Engineer: The target is the MIP18 family-like domain-containing protein from Lactobacillaceae: MTDFKTTGMAALSQVIDPELGVDIVSLGLIYDVTNDAQGHCVVTMTLTMMGCPLTDILSNRIVTTMKAVAGVEDVAINLVWSPAWSIARMSREARVMLGV
The starting antibody Fv, numbered sequentially along each chain: VH: QVQLVQSGAEVKKPGSSVKVSCKASGGSLDNYIISWVRQAPGQGLEWMGRIIPFLDASNYAQKFQGRVTITADKSTSTAYMELSSLRSEDTAVYYCARRPRGPFGAGGDDLGPVWGQGTAVTVSS VL: DIQMTQSPSSLSASVGDRVTITCRASQSIDYFLSWYQQKPGKAPKLLIYAASNLQSGVPSRFSGSGSGTDFTLTITSLQPEDFATYYCQQLGSTTKTFGQGTKVEIK

Co-folded model of the target and the binder:
């Protein structure tokens, strides 16, 4: 049986950044995903640039994606800036695809 | 308020190259995406490519792959577009356009893109 | 690259008319589509982003709809200042292609 983090990360890999053509998990934006017994899901994440606002488009896509996961009732996004994002957080495949 | 100032008009012969500059006043390029769009006389807008200066990552429309190079110099806040092997059908006004970067920078944001004034390039034999 | 097919290529209409312009994408672009207005000698102006969101400062007679592959720009009461060429642009992939444009002429 797969734990919730594995299931949540797989679901979030469906969310593609259309600027980069890379999913947000492969970009290294998702630090953690949890769901409690009442279905209160929290997605802890960052963005590639410190202080960048989380757009409605991205947040709505994340919420819609996670609400489709079994056992999720509502979704909160915890935007954090520590640890800071860096290129090293991307998957190797994503770095090759972007040429970084 | 950011302004994009492009280099001046150029007349080129077929087979040569042109390099157009686009200087942004105010602020670091790290927060932005720079696109290049051209428009031939009486024709529509044609997206050529873009650079994400923060990543130094460029991407080009298939039509221009192999002929176009888009670069940025962050120290001077200037982006460049170079088009090689020029032909008469490359005669156009070339625009740079800048918009804020974000993970989902698709569709405009409240500010919309800022456009340069355009650079006329004429290719004549 | 995703190809955008815009129609019609031109139209003539009277002040007060309802005008519709369509764009079709060669593959799904979700709702990542923008509409621009361009007047002669000027850079394009953003009207609609994310298929249906009106850009700040754009009159409410402009509206956008659609998702996936089929998108529509509507002007509900054409005004003399709406004489222009209109373009869609897809932003659903790493290339950001434009439609061919629709020239709107006021009778």
């Amino acid at each position: 049986m797969t734990d919730f983090k594995t299931t949540g990360m797989a679901a979030l890999s469906q969310v593609i950044d259309p600027e980069l053509g890379v999913d947000i998990v492969s970009l290294g934006l998702i630090y953690d995903v949890t769901n409690d017994a009442q279905g209160h899901c929290v997605v802890t994440m960052t963005l590639t640039m410190m202080g960048c606002p989380l757009t409605d488009i991205l947040s709505n896509r994340i919420v819609t994606t996670m609400k489709a996961v079994a056992g999720v009732e509502d979704v909160a996004i915890n935007l954090v800036w520590s640890p800071a994002w860096s290129i090293a957080r991307m998957s190797r495949e994503a770095r090759v695809m972007l040429g970084v | 308020q950011v302004q994009l100032v492009q280099s001046g008009a150029e007349v080129k012969k077929p087979g040569s190259s042109v390099k157009v500059s686009c200087k942004a006043s105010g602020g670091s390029l790290d927060n932005y995406i720079i696109s290049w769009v051209r428009q031939a006389p009486g024709q529509g807008l044609e997206w050529m490519g873009r650079i994400i200066p923060f990543l130094d990552a460029s991407n080009y429309a298939q039509k221009f792959q192999g002929r176009v190079t888009i670069t940025a110099d962050k120290s001077t806040s200037t982006a460049y577009m170079e088009l090689s092997s020029l032909r008469s059908e490359d005669t156009a006004v070339y625009y740079c356009a800048r918009r804020p970067r974000g993970p989902f920078g698709a569709g405009g944001d409240d500010l919309g893109p800022v456009w340069g004034q355009g650079t006329a390039v004429t290719v004549s034999s | 690259d995703i190809q955008m097919t815009q129609s019609p290529s031109s139209l003539s209409a009277s002040v007060g008319d309802r005008v519709t312009i369509t764009c079709r994408a060669s593959q799904s672009i979700d709702y990542f589509l923008s509409w621009y207005q361009q007047k002669p000698g000027k850079a394009p102006k953003l009207l609609i982003y994310a298929a249906s969101n009106l850009q700040s400062g754009v009159p409410s007679r402009f509206s956008g709809s659609g998702s996936g592959t089929d998108f529509t720009l509507t002007i509900t009461s054409l005004q003399p200042e709406d004489f222009a060429t209109y373009y869609c642009q897809q932003l659903g992939s790493t290339t950001k292609t434009f439609g061919q444009g629709t020239k709107v002429e006021i009778k």

Analyst: All structures and binding effects here are predicted rather than measured.

Engineer: What does heavy-chain A106R do?

Analyst: It scores level with the baseline. In this CDR-H3 position, alanine touches target P18, while arginine reaches T55 instead. The exchange brings no evident gain, so alanine stays.

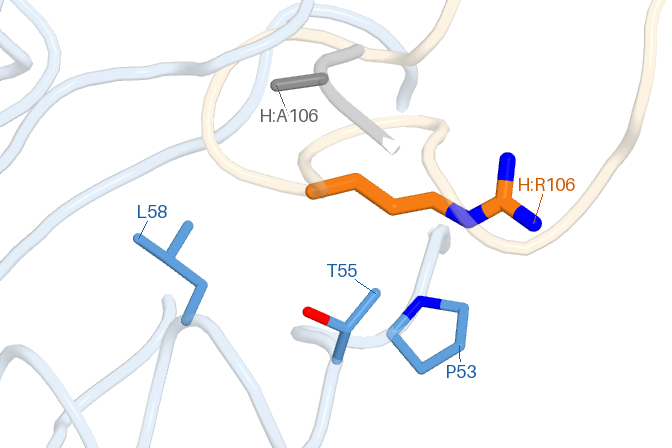
Heavy-chain A106R near target P53, T55 and L58, with the old side chain overlaid in gray, the new one orange and target residues blue. Dashes in these pictures mark polar contacts in a single prediction; the text goes by what most predictions agree on, which may be fewer bonds.

Engineer: And heavy-chain L55Y, in CDR-H2?

Analyst: The modelled interaction is essentially unchanged. Tyrosine keeps leucine's contact with target L20 and adds W85, but the extra aromatic surface earns it no place in the baseline.

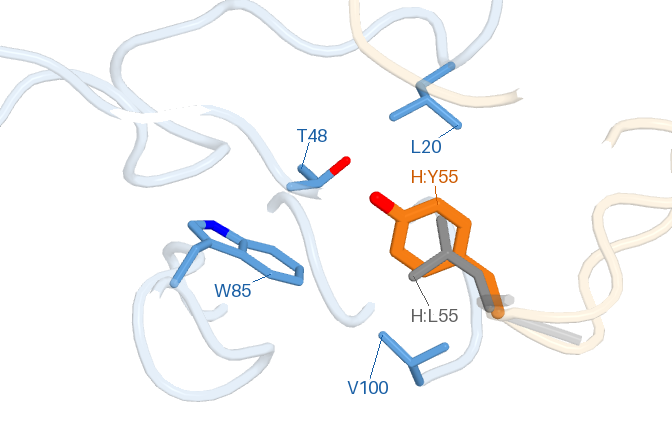
Heavy-chain L55Y with target L20, T48, W85 and V100.

Engineer: What about heavy-chain L55I?

Analyst: This variant also ties with the baseline. Isoleucine leaves target L20 for W85 and I87. That hydrophobic patch seems to accept several shapes, and leucine is retained.

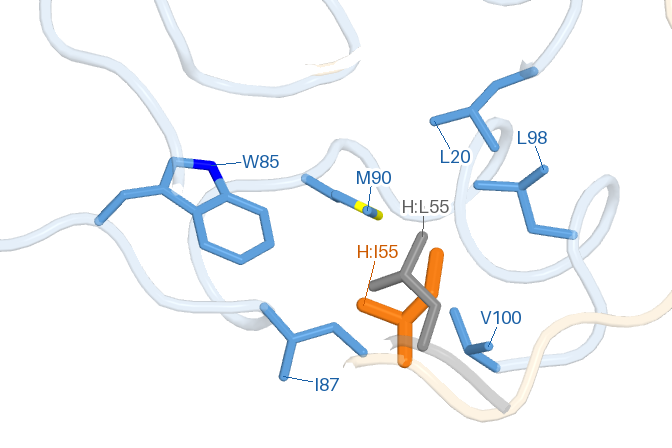
Heavy-chain L55I among target L20, W85, I87, M90, L98 and V100.

Engineer: How does heavy-chain A106I fare?

Analyst: It is computed to be neutral. Alanine's contact with target P18 goes, and isoleucine finds no lasting partner, although heavy-chain L55 picks up target M90. Position 106 apparently contributes little.

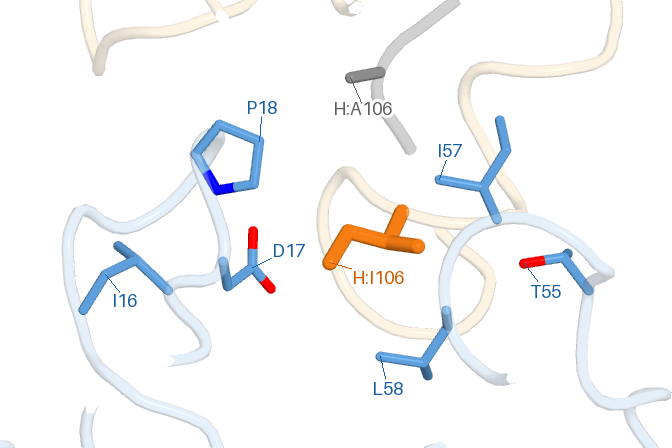
Heavy-chain A106I, old overlaid on new, near target I16, D17, P18, T55, I57 and L58.

Engineer: What happens with heavy-chain G102S?

Analyst: By the model, it is about as likely to bind as the baseline. This CDR-H3 glycine only grazes target D17, E19 and C52, and serine just brushes D17. Neither side chain position offers much grip, and glycine stays.

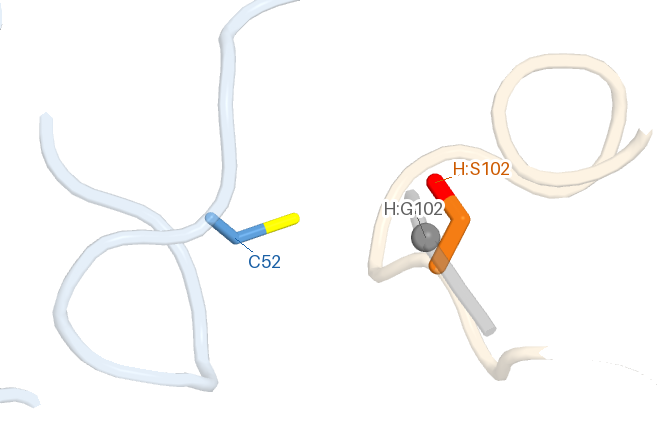
Heavy-chain G102S beside target C52.

Engineer: And next door, heavy-chain P103S?

Analyst: It scores above the baseline and replaces it. Proline lies against target L47 and L58, whereas serine only skims E19 and T55. The gains come elsewhere: heavy-chain R50 and N59 hydrogen-bond to the backbone of target L20 and M97, respectively, and light-chain T94 meets M97. Removing proline frees a backbone NH and loosens the loop, which may let the antibody settle better.

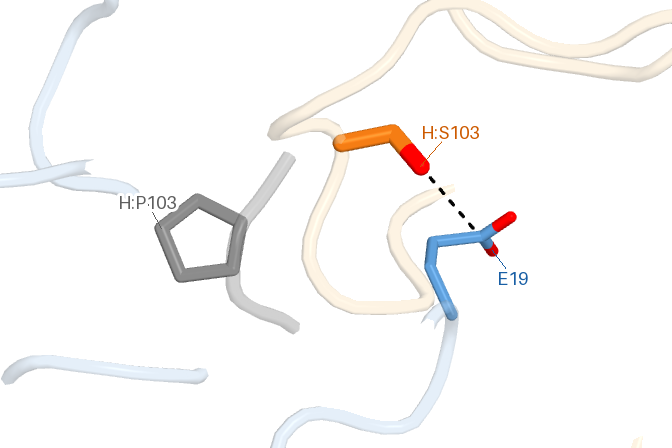
Heavy-chain P103S, old overlaid on new, beside target E19.

Engineer: What does light-chain L91F do on that background?

Analyst: The modelled interaction gets much weaker. This CDR-L3 leucine rests against target P18, which phenylalanine hardly reaches. The antibody sits differently, and despite new hydrophobic contacts, heavy-chain R50 and N59 lose their bonds to target L20 and M97. The ring is probably too bulky here, so leucine stays.

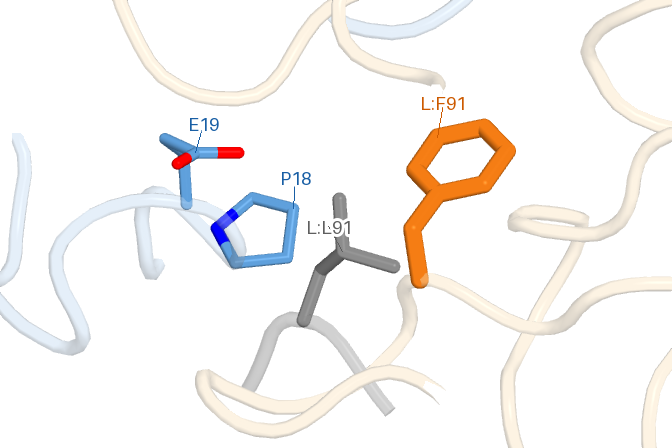
Light-chain L91F with target P18 and E19.

Engineer: How about light-chain F32Y, in CDR-L1?

Analyst: It is computed to be favorable and joins heavy-chain P103S in the baseline. Phenylalanine contacts target P18. Tyrosine preserves that, also lies against I16 and I57, and hydrogen-bonds to the I16 backbone. The added hydroxyl plausibly anchors the ring, outweighing a lost bond between light-chain K96 and the target E19 backbone.

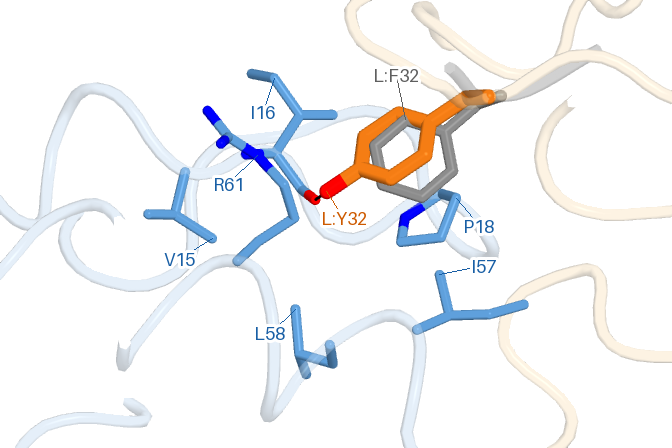
Light-chain F32Y with target V15, I16, P18, I57, L58 and R61.

Engineer: What comes of light-chain G92Y?

Analyst: It scores about the same as the baseline and is not kept. Glycine, in CDR-L3, sits at the fringe of target I16 and G21, while tyrosine leans on I16. Heavy-chain R99 gains a salt bridge to target E19, but heavy-chain R50 stops nestling against L20, and such changes may cancel.

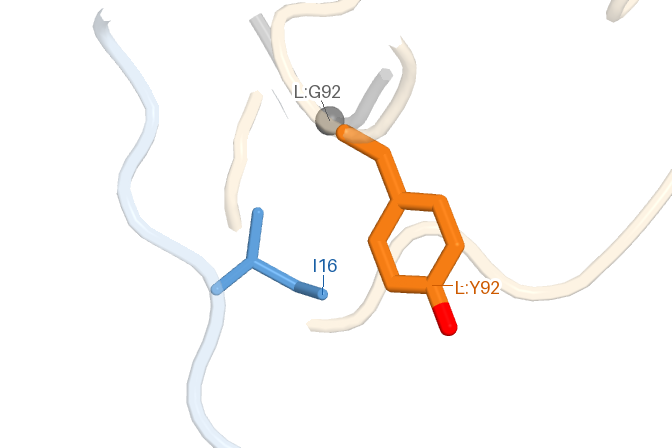
Light-chain G92Y beside target I16.

Engineer: And heavy-chain R101K, back in CDR-H3?

Analyst: The variant is less likely to bind, by the model. Lysine keeps arginine's contact with target M49 but drops its hydrogen bond to the T48 backbone. The backbone bonds from heavy-chain G102 and S103 to target E19 also disappear. Positive charge alone seems insufficient, so arginine remains.

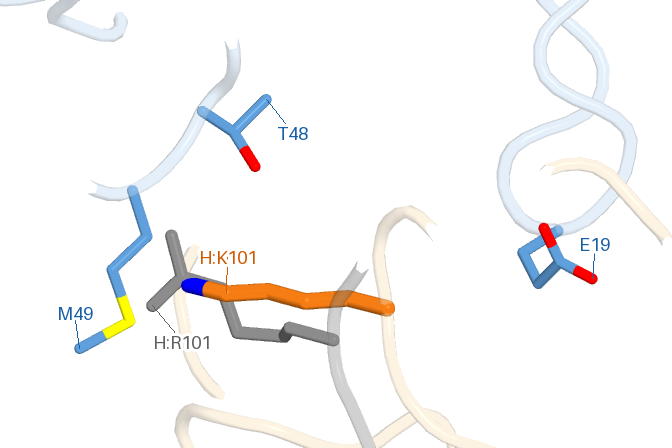
Heavy-chain R101K with target E19, T48 and M49.

Engineer: What is the effect of heavy-chain F104Y?

Analyst: The modelled interaction holds about steady. Phenylalanine covers target D17, P18 and E19 and bonds to E19 through its backbone, while tyrosine has no persistent target contact. Heavy-chain S103 loses its E19 bond too, and heavy-chain A57 gains target L98. The contacts don't explain the tie. Phenylalanine stays.

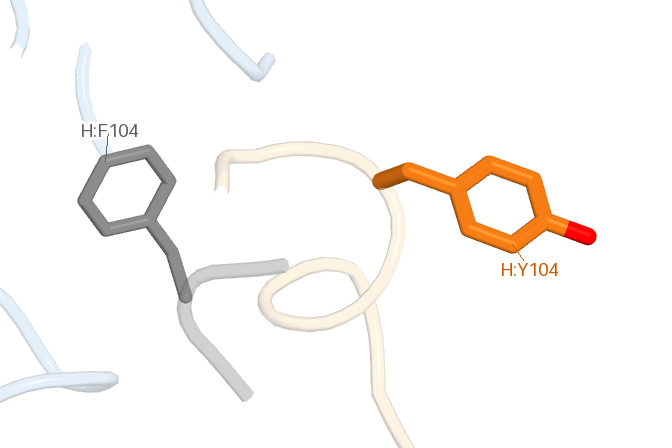
Heavy-chain F104Y, old overlaid on new, with no target residue close enough to draw.

Engineer: How does heavy-chain R101H compare?

Analyst: It scores below the baseline. Like lysine, histidine touches target M49 but misses the T48 backbone, and the bonds from heavy-chain G102 and S103 to E19 go. With either mutation, heavy-chain R99 gains a salt bridge to E19 without making up the loss. Arginine's long reach and guanidinium group probably help hold the loop in place.

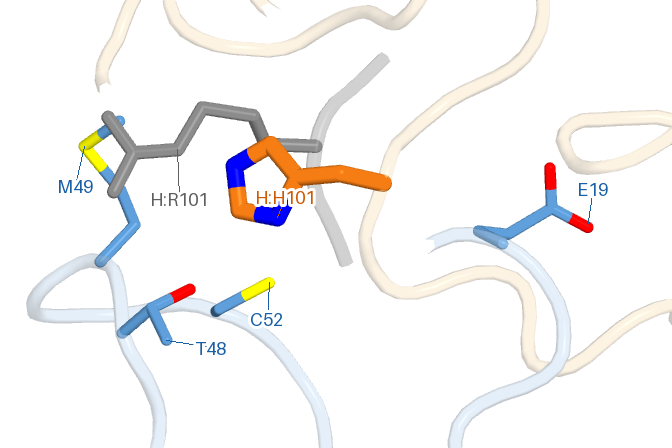
Heavy-chain R101H with target E19, T48, M49 and C52.

Engineer: What about heavy-chain I33P, in CDR-H1?

Analyst: That mutation is computed to be strongly unfavorable and is dropped. Isoleucine presses against target E19, which proline scarcely meets. Heavy-chain R50 also loses its side-on contact with target L20, and heavy-chain F54 and R101 let go of T48. Proline may both remove support and distort the local backbone.

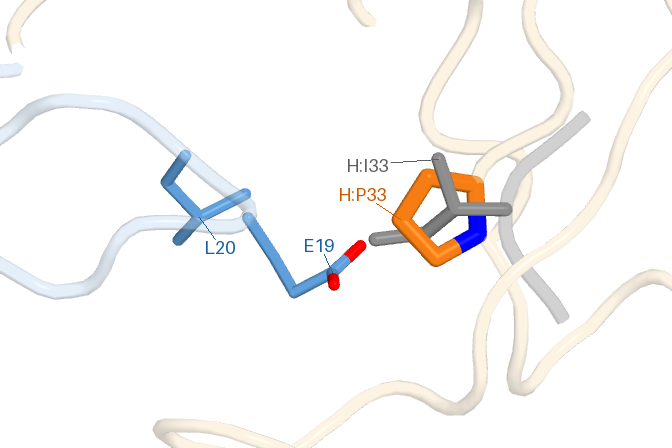
Heavy-chain I33P with target E19 and L20.

Engineer: And heavy-chain R50D, in CDR-H2?

Analyst: By the model, it is far less likely to bind. Arginine hydrogen-bonds to the backbone of target E19 and L20 and lies along L20, whereas aspartate makes only glancing contact with E19. It is short, cannot donate those bonds and likely repels the glutamate. Heavy-chain N59 also releases target M97. Arginine is retained.

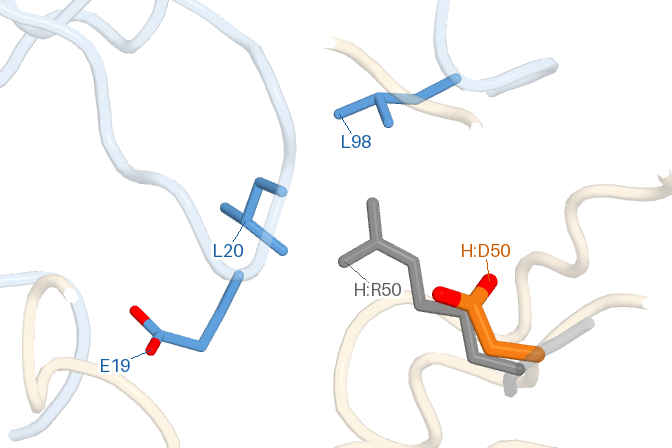
Heavy-chain R50D with target E19, L20 and L98.

Engineer: What does light-chain Y32E do?

Analyst: It scores far below the baseline. Glutamate keeps target I57 and forms a salt bridge with R61, but gives up tyrosine's contacts with I16 and P18, including the backbone bond. The antibody repositions, and heavy-chain R50 loses target L20. An exposed charge pair seems a poor substitute for the anchored ring.

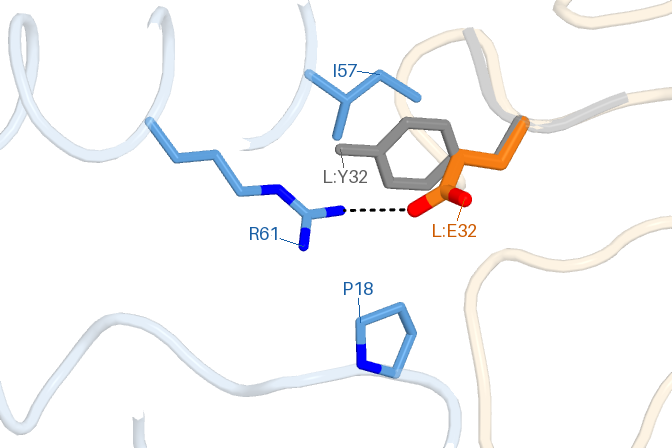
Light-chain Y32E, old overlaid on new, with target P18, I57 and R61.

Engineer: Which design comes out on top?

Analyst: The one with heavy-chain P103S/light-chain F32Y, which scores far above the start and has a confidently predicted interface: VH: QVQLVQSGAEVKKPGSSVKVSCKASGGSLDNYIISWVRQAPGQGLEWMGRIIPFLDASNYAQKFQGRVTITADKSTSTAYMELSSLRSEDTAVYYCARRPRGSFGAGGDDLGPVWGQGTAVTVSS VL: DIQMTQSPSSLSASVGDRVTITCRASQSIDYYLSWYQQKPGKAPKLLIYAASNLQSGVPSRFSGSGSGTDFTLTITSLQPEDFATYYCQQLGSTTKTFGQGTKVEIK

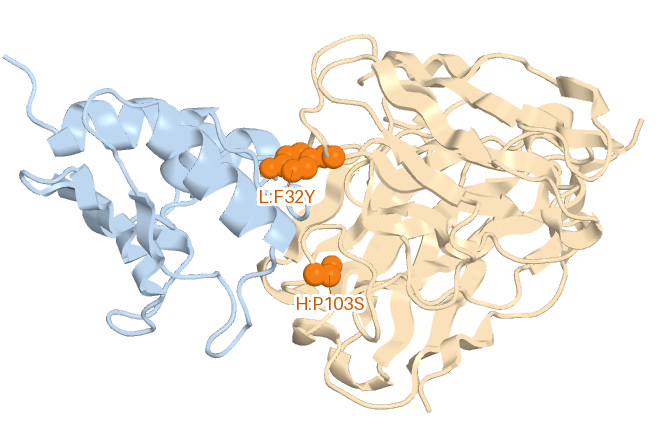
The final complex, target pale blue and binder pale orange, with the mutated side chains as orange spheres.

Engineer: So what does this target want from a binder?

Analyst: The predictions favor gripping its I16 to L20 loop with hydrogen bonds and close hydrophobic contact. That means tyrosine at light-chain 32 for the I16 backbone and P18, arginine at heavy-chain 50 for the E19 and L20 backbone, and isoleucine at heavy-chain 33 against E19. Arginine at heavy-chain 101 bonds to target T48, while serine rather than proline at 103 suits a loop whose backbone engages E19.

Heavy-chain 55, 102, 104 and 106 and light-chain 92 tolerate the mutations tried, without predicted benefit. The model argues against acidic residues at heavy-chain 50 or light-chain 32, proline at heavy-chain 33, lysine or histidine at heavy-chain 101, and a bulky ring at light-chain 91.